Interviewer: A phenylalanine on one of the target's helices stands out at this site, alongside other nonpolar side chains, a serine and a glutamate. The target is a DUF1540 domain-containing protein from Clostridium, and the binder is an 89-residue minibinder.

Target sequence: MNKLGCSAMDCVNNISGLCSANVILVTGHDASSSSGTQCGTFAEKSFKNAVTSVGNTNYVGELKQIFSNNSEILMSPEVKCEARKCAYNKRGECSADNLVIFGPEARSSYGTACETFIEG

Starting design: MSEREREILRKLRELLREVRRDEGNRELMERLLEDTEKIMEETDDYEAALMFFGMQVVRAGEKRYRERFLEILRELGYDEVYEIFKKLQ

This is the structural model for those sequences.
Amino acid sequence: MNKLGCSAMDCVNNISGLCSANVILVTGHDASSSSGTQCGTFAEKSFKNAVTSVGNTNYVGELKQIFSNNSEILMSPEVKCEARKCAYNKRGECSADNLVIFGPEARSSYGTACETFIEG
Amino acid sequence: MSEREREILRKLRELLREVRRDEGNRELMERLLEDTEKIMEETDDYEAALMFFGMQVVRAGEKRYRERFLEILRELGYDEVYEIFKKLQ
Repeated sequence: MNKLGCSAMDCVNNISGLCSANVILVTGHDASSSSGTQCGTFAEKSFKNAVTSVGNTNYVGELKQIFSNNSEILMSPEVKCEARKCAYNKRGECSADNLVIFGPEARSSYGTACETFIEG
Repeated sequence: MSEREREILRKLRELLREVRRDEGNRELMERLLEDTEKIMEETDDYEAALMFFGMQVVRAGEKRYRERFLEILRELGYDEVYEIFKKLQ
């Protein structure tokens, strides 16, 4: 349901700015702004991380997205969220229709943030 | 196991031997091959198995391995899969 864009290009799950994970976890239980949040599912690109991510990979979504020529978002993960102060957080799940994870220089979860966070 | 399946797995194993030398982690490389073989056996769709394996090569983020995978696809004659991965840069 959520449509997620992600600028963390060094993440193993990032395929052309989209996320190939089945599920991600946004962390930052006490966050009161985007900067207090992170993508806890981030893993730096490597063969080790590629292979260990197999069990959390949305292969059907990948195929749909590849053949769509990126005309719209067809591949997106389920988004679970610890940030309890976010207006979109409904019992630990994100209710936003569109999300952006920001982290173009990220080398770990700490370099990422949920830009869509809004205290509510 | 078909002769075609044997040929594919041999070439993929050669690539992973190179990865293993560079990164170690024999168990993970064996698991990747096993998963790839399983897709071939259960679906009888060798292109699907190559797509699965190729996406792990892409996720590894090393240009050299991706280039070797593209060579393997060309050697095996999987031109459609080759064109897909050529564009995924």

How do they meet?

Designer: Every structure and outcome here is a computed prediction, untested by experiment. That phenylalanine, target F47, lies against binder M29, L32, A60 and Y65. The binder's third helix reaches target S20, Y59 and E62, and its fifth rests on target I66 and F67.

Interviewer: What does V19I do in the binder's first helix?

Designer: Predicted binding is reduced. The valine has no steady target contact, and the isoleucine variant cannot be placed reliably, so contacts don't explain the loss.

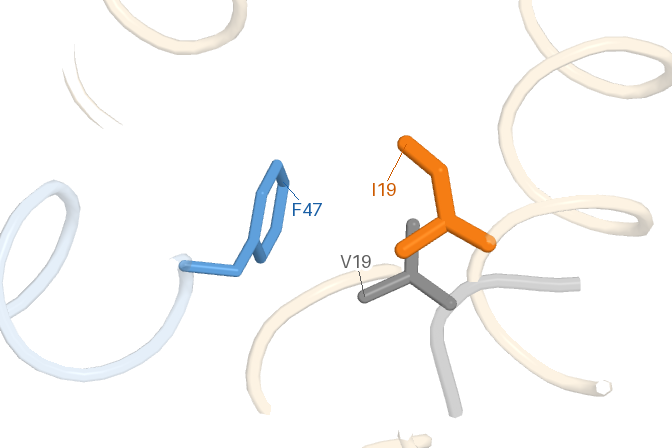
V19I near target F47, with the old side chain gray, the new one orange and the target blue. The close-ups each come from a single predicted structure, whose polar contacts are dashed; the text counts only contacts that most of the models share.

Interviewer: And F52I with R59E, both in the third helix?

Designer: This variant is predicted to bind far more weakly. Binder F52 ordinarily lies against target Y59, while R59 touches target V12 and A50, hydrogen-bonds to S20 and forms a salt bridge with E62. The variant has no dependable pose. Repulsion between glutamates is plausible, though either edit could contribute.

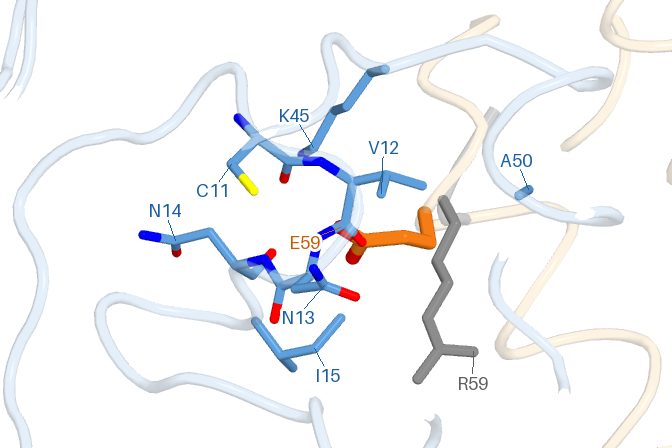
R59E laid onto the earlier pose, near target V12, I15 and A50.

Interviewer: What about G61W, in the loop after that helix?

Designer: Predicted binding falls sharply. The glycine only grazes target K45, and with tryptophan the binder's placement is uncertain. The turn may need glycine's flexibility or lack room for rings.

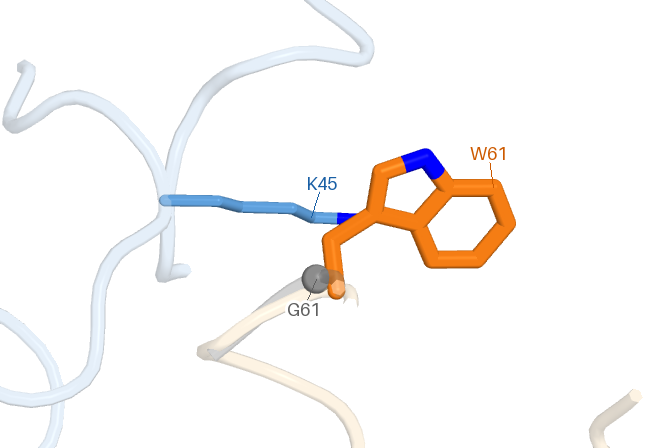
G61W beside target K45.

Interviewer: Suppose R31K, in the second helix, comes with R59V.

Designer: Predicted binding is greatly reduced, with no trustworthy pose. Binder R31 hardly reaches target V51. Valine cannot reproduce R59's polar bonds to target S20 and E62, a likely cause that this pair doesn't isolate.

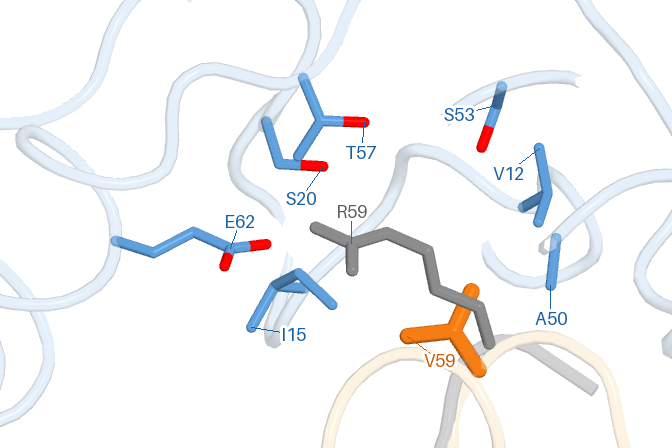
R59V laid onto the earlier pose, near target V12, S20 and E62.

Interviewer: How about L16A in the first helix with Q56M in the third?

Designer: The pair is predicted to bind more weakly. Binder position 16 has no steady target contact either way. At 56, a hydrogen bond to target Y59 gives way to nonpolar packing against A50, V51 and V54. That may be a poor trade, or alanine may loosen the binder's core.

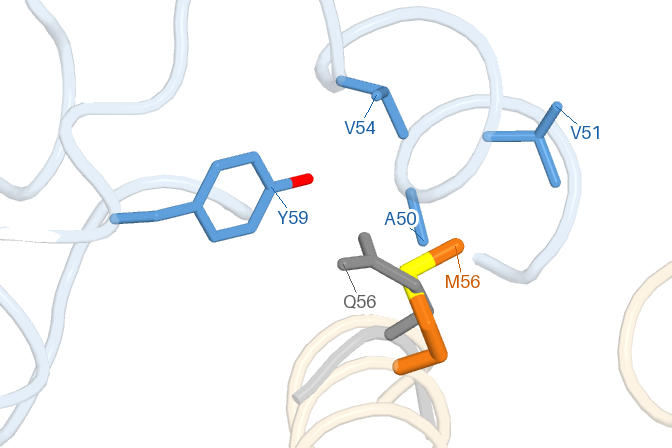
Q56M among target A50, V51, V54 and Y59.

Interviewer: What happens with M55D, in the third helix?

Designer: Predicted binding is greatly improved, and this becomes the working design. Methionine lies against target I15 and E62, whereas aspartate puts a negative charge near E62, which should be unfavorable, so the local contacts don't explain the gain. The binder may settle differently: its Q56 now touches target A50 and its Q89 gains a backbone hydrogen bond to target K45, while its L28 leaves target V51.

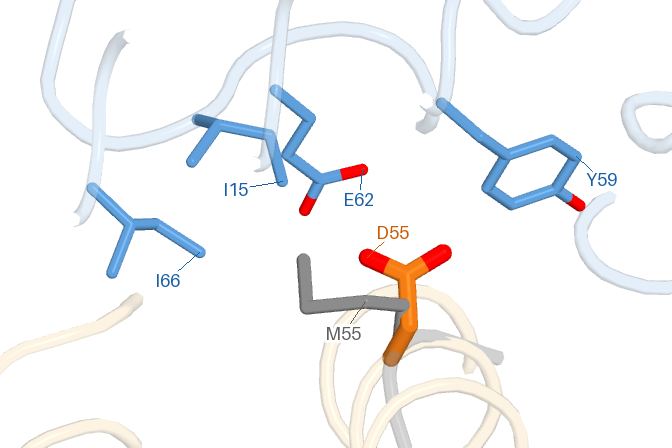
M55D near target I15, Y59, E62 and I66.

Interviewer: And L32P in the second helix with I84V in the fifth?

Designer: Much weaker binding is predicted, with no reliable placement. Binder L32 ordinarily meets target F47, and I84 meets target I66 and F67. Proline may disrupt the helix and valine shortens the reach, but their effects aren't separated.

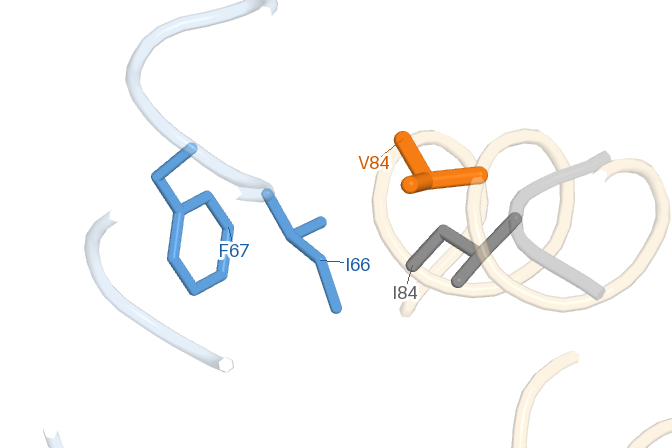
I84V beside target I66 and F67.

Interviewer: What do Q56T and R59K do together?

Designer: They improve predicted binding, and both join the working design. Threonine keeps glutamine's contact with target A50 and adds V51, a nonpolar neighbor suited to its methyl group. Lysine retains the bonds to target S20 and E62, exchanging arginine's contacts with V12, S46 and A50 for I15. Elsewhere, binder L16 and V19 reach target F47 as binder Y65 leaves it, L28 regains target V51, and Q89 loses its hydrogen bond. Neither edit earns the credit alone.

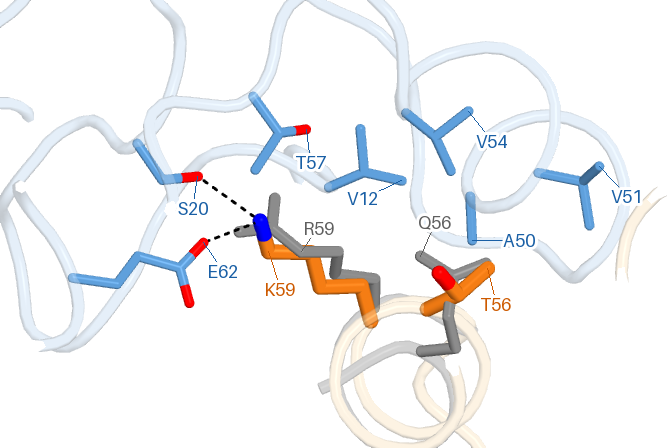
R59K and Q56T near target S20, A50, V51 and E62.

Interviewer: Take D55R with K87Y, the latter in the fifth helix.

Designer: Predicted binding drops steeply, and the pose is uncertain. Beforehand, binder D55 rests on target Y59 near E62, and K87 just brushes target I66. Arginine might be expected to attract E62, so simple charge pairing doesn't explain this result.

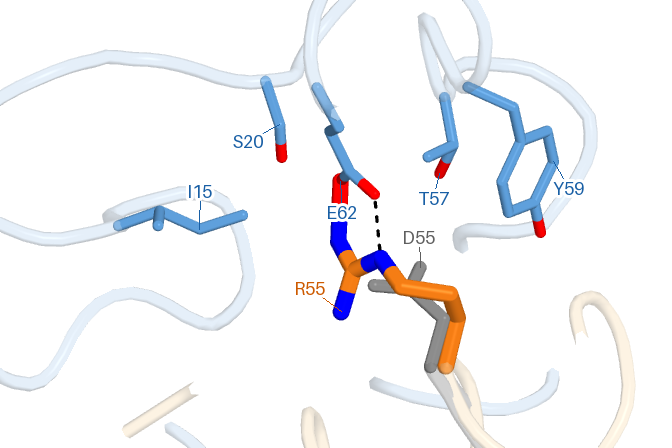
D55R near target I15, Y59 and E62.

Interviewer: What about K59R with its neighbor A60F?

Designer: The variant is predicted to bind far more weakly and has no convincing pose. Binder K59 bonds to target S20 and E62, while A60 touches target F47 and shares a backbone hydrogen bond with S46. Since arginine fits earlier designs, crowding by the rigid ring is the likelier cause, though unproven.

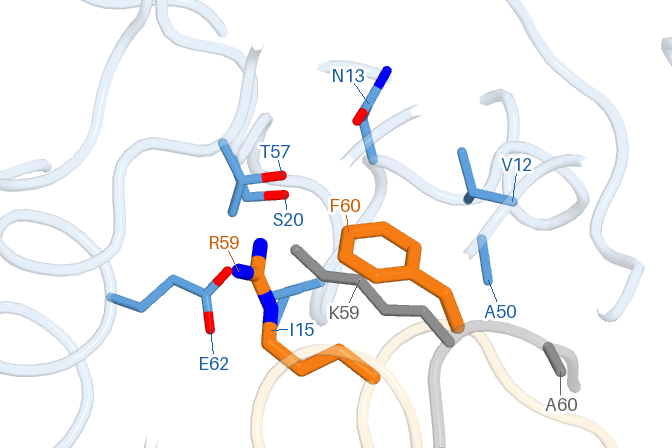
K59R and A60F laid onto the earlier pose, near target S20, A50 and E62.

Interviewer: And L32I with K59E?

Designer: Predicted binding is again greatly reduced, without a dependable placement. Isoleucine changes the shape presented to target F47, and glutamate cannot replace lysine's salt bridge to target E62. Both variants with glutamate here fare badly, consistent with repulsion, although each carries another edit.

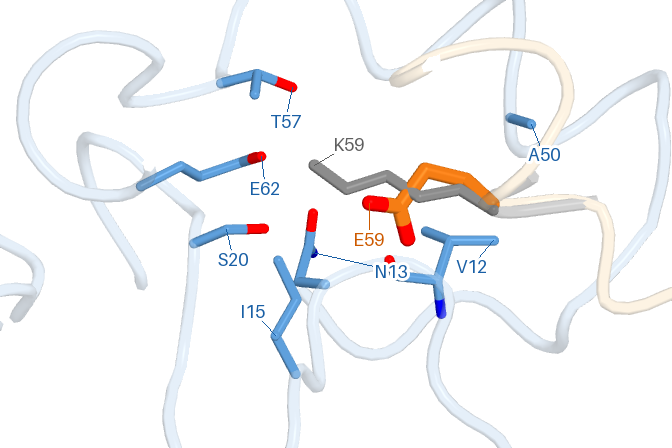
K59E laid onto the earlier pose, near target I15, S20 and E62.

Interviewer: What does V19I do alongside M29A, in the second helix?

Designer: Tighter binding is predicted, and the working design takes both. Each position touches target F47 before and after, so enlarging one side chain while trimming the other may fit the ring better. V19I alone is unfavorable in the starting design, so either its surroundings matter or M29A outweighs it.

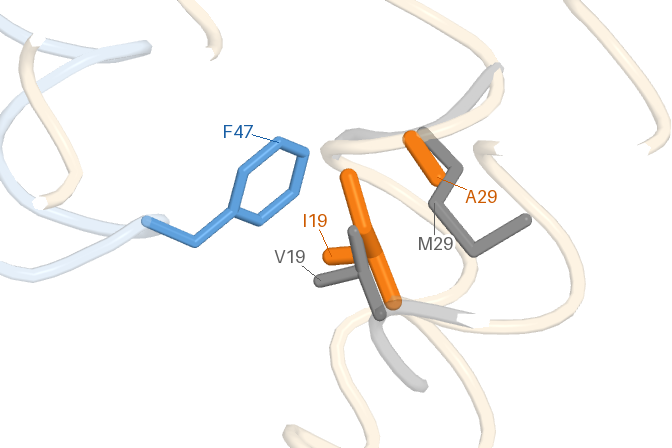
V19I and M29A around target F47.

Interviewer: How about N25W, in the loop between the first two helices, with T56I?

Designer: There is a large loss in predicted binding. Binder position 25 still touches target F47, and 56 still touches target A50, V51 and V54. Binder E23 and A29 lose F47 while L28 gains it, and K59 gains target V12 and A50. Added bulk may distort the fit, but the contacts give no clear cause.

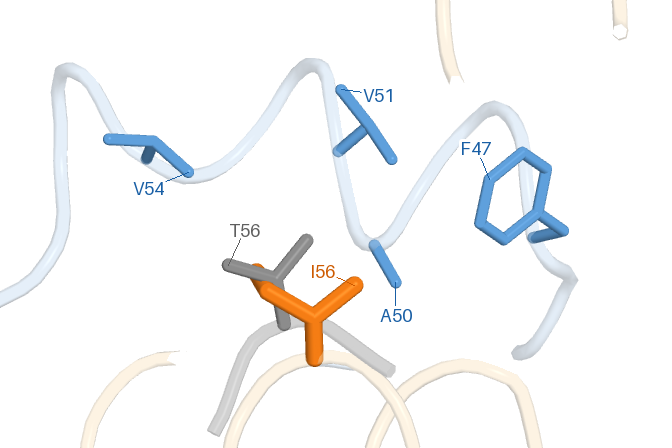
T56I among target F47, A50, V51 and V54.

Interviewer: And I19L with A60M?

Designer: Predicted binding is essentially unchanged, so neither is kept. Both positions still touch target F47, and the backbone bond to target S46 survives. Binder L16, E23 and L32 lose F47, while L28 gains it and K59 gains target V12 and A50. A flexible side chain at 60 seems tolerable in this pairing.

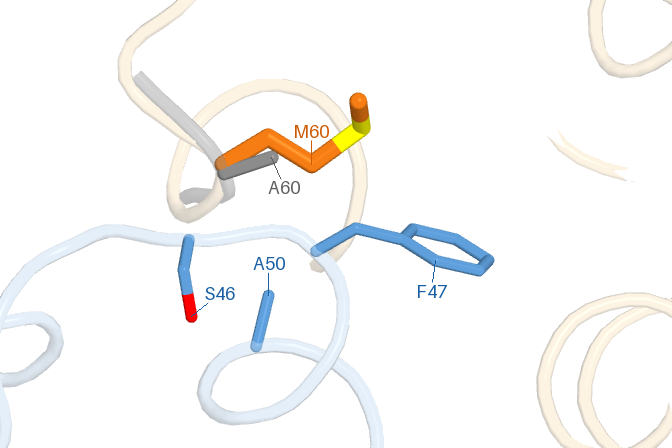
A60M beside target S46, F47 and A50.

Interviewer: What does D55L do alone?

Designer: It reduces predicted binding. Leucine keeps the contact with target Y59 and lies against E62 without the like charge, while binder K59 gains target V12 and A50. Those changes look favorable, so aspartate's advantage over both leucine and methionine remains unexplained.

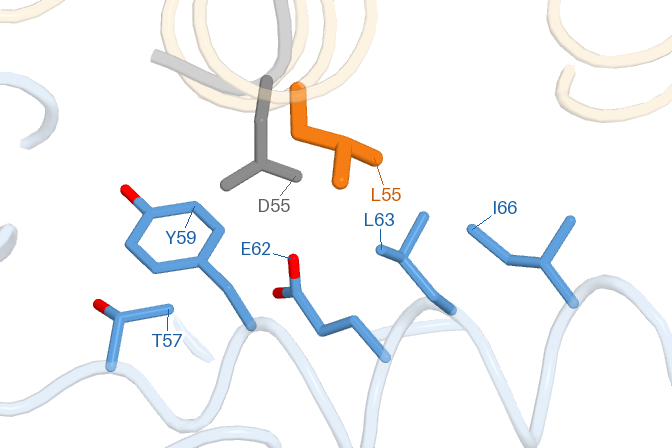
D55L near target Y59, E62, L63 and I66.

Interviewer: And L33E, in the second helix?

Designer: Weaker binding is predicted. Neither side chain steadily touches the target, but binder L16 and E23 lose target F47 as L28 gains it. A charge here may disturb how the helices pack around that ring.

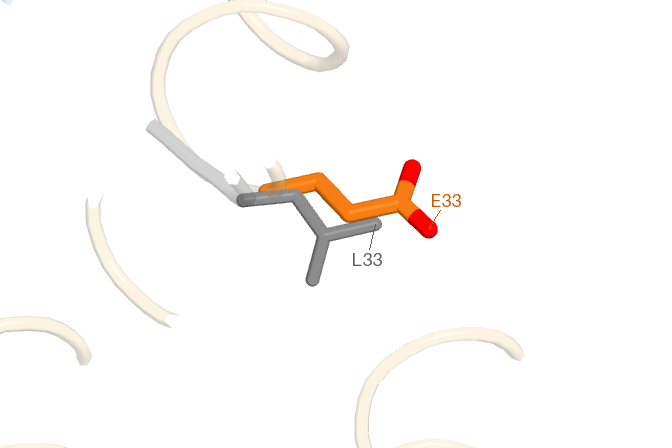
L33E, with no target residue close enough to draw.

Interviewer: What comes of K59Q with I84M?

Designer: Predicted binding is much reduced. Methionine preserves the contacts with target I66 and F67, but neutral glutamine only skims the surface, losing the hydrogen bond to target S20 and the salt bridge to E62. That points toward binder position 59 without isolating it.

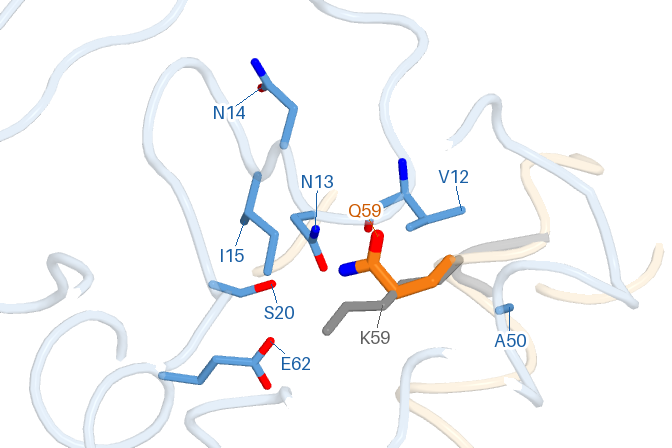
K59Q near target V12, I15, S20 and E62.

Interviewer: Suppose E23S, in the first helix, comes with T56Q.

Designer: The pair is predicted to bind far more weakly, with no reliable pose. Binder E23 ordinarily lies against target F47, and T56 against target A50, V51 and V54. Serine may be too short, or glutamine too long and polar for that patch.

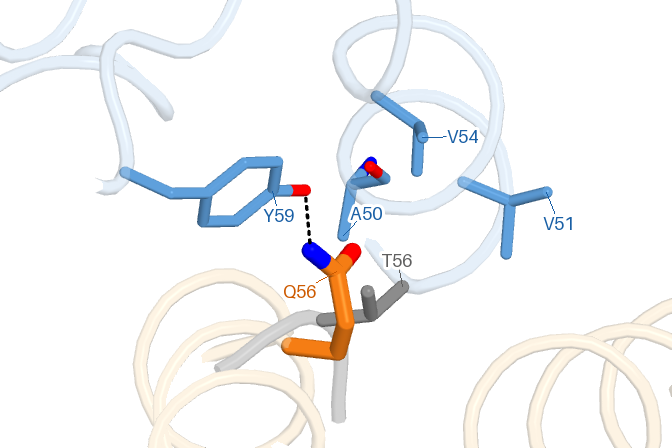
T56Q among target A50, V51, V54 and Y59.

Interviewer: And A29Y?

Designer: Predicted binding is reduced. Tyrosine touches target F47 as alanine does, but binder E23 and N25 lose that contact, suggesting that the larger side chain displaces its neighbors.

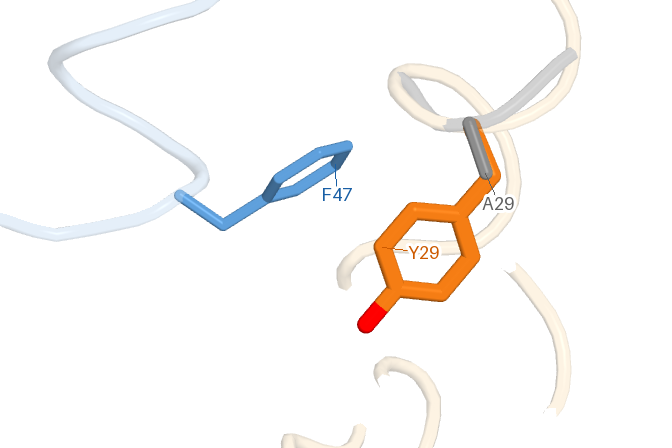
A29Y beside target F47.

Interviewer: Which design comes out best overall?

Designer: The one carrying V19I, M29A, M55D, Q56T and R59K, which is predicted to bind far more tightly than the start, with a confidently modelled interface.

Final design: MSEREREILRKLRELLREIRRDEGNRELAERLLEDTEKIMEETDDYEAALMFFGDTVVKAGEKRYRERFLEILRELGYDEVYEIFKKLQ

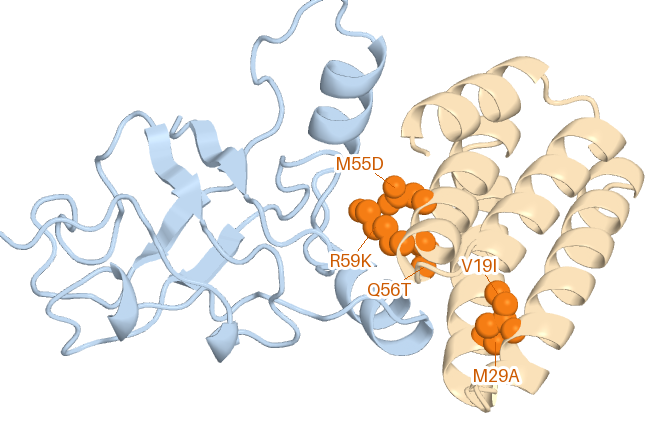
The final complex, with the target pale blue, the binder pale orange and side chains that differ from the start as orange spheres.

Interviewer: So what does this target want from a binder?

Designer: The predictions favor a mostly nonpolar pocket for target F47, formed by binder L16, I19, E23, N25, A29, L32 and A60, with a small side chain at 29 and a backbone hydrogen bond from 60 to target S46. They favor a positive charge at binder 59 that reaches target S20 and E62, a compact threonine at 56 against target A50, V51 and V54, and, for unclear reasons, aspartate at 55.

Nonpolar side chains complete the modelled interface: binder L28 on target K48 and V51, binder F52 on target V54 and Y59, binder I84 on target I66 and F67, and binder L88 on target I66.

Single edits argue against tryptophan at binder 61, tyrosine at 29, glutamate at 33, and leucine or methionine at 55. Paired edits caution, less directly, against removing the positive charge at 59, placing proline at 32, enlarging 56, or adding aromatic rings at 25 or 60.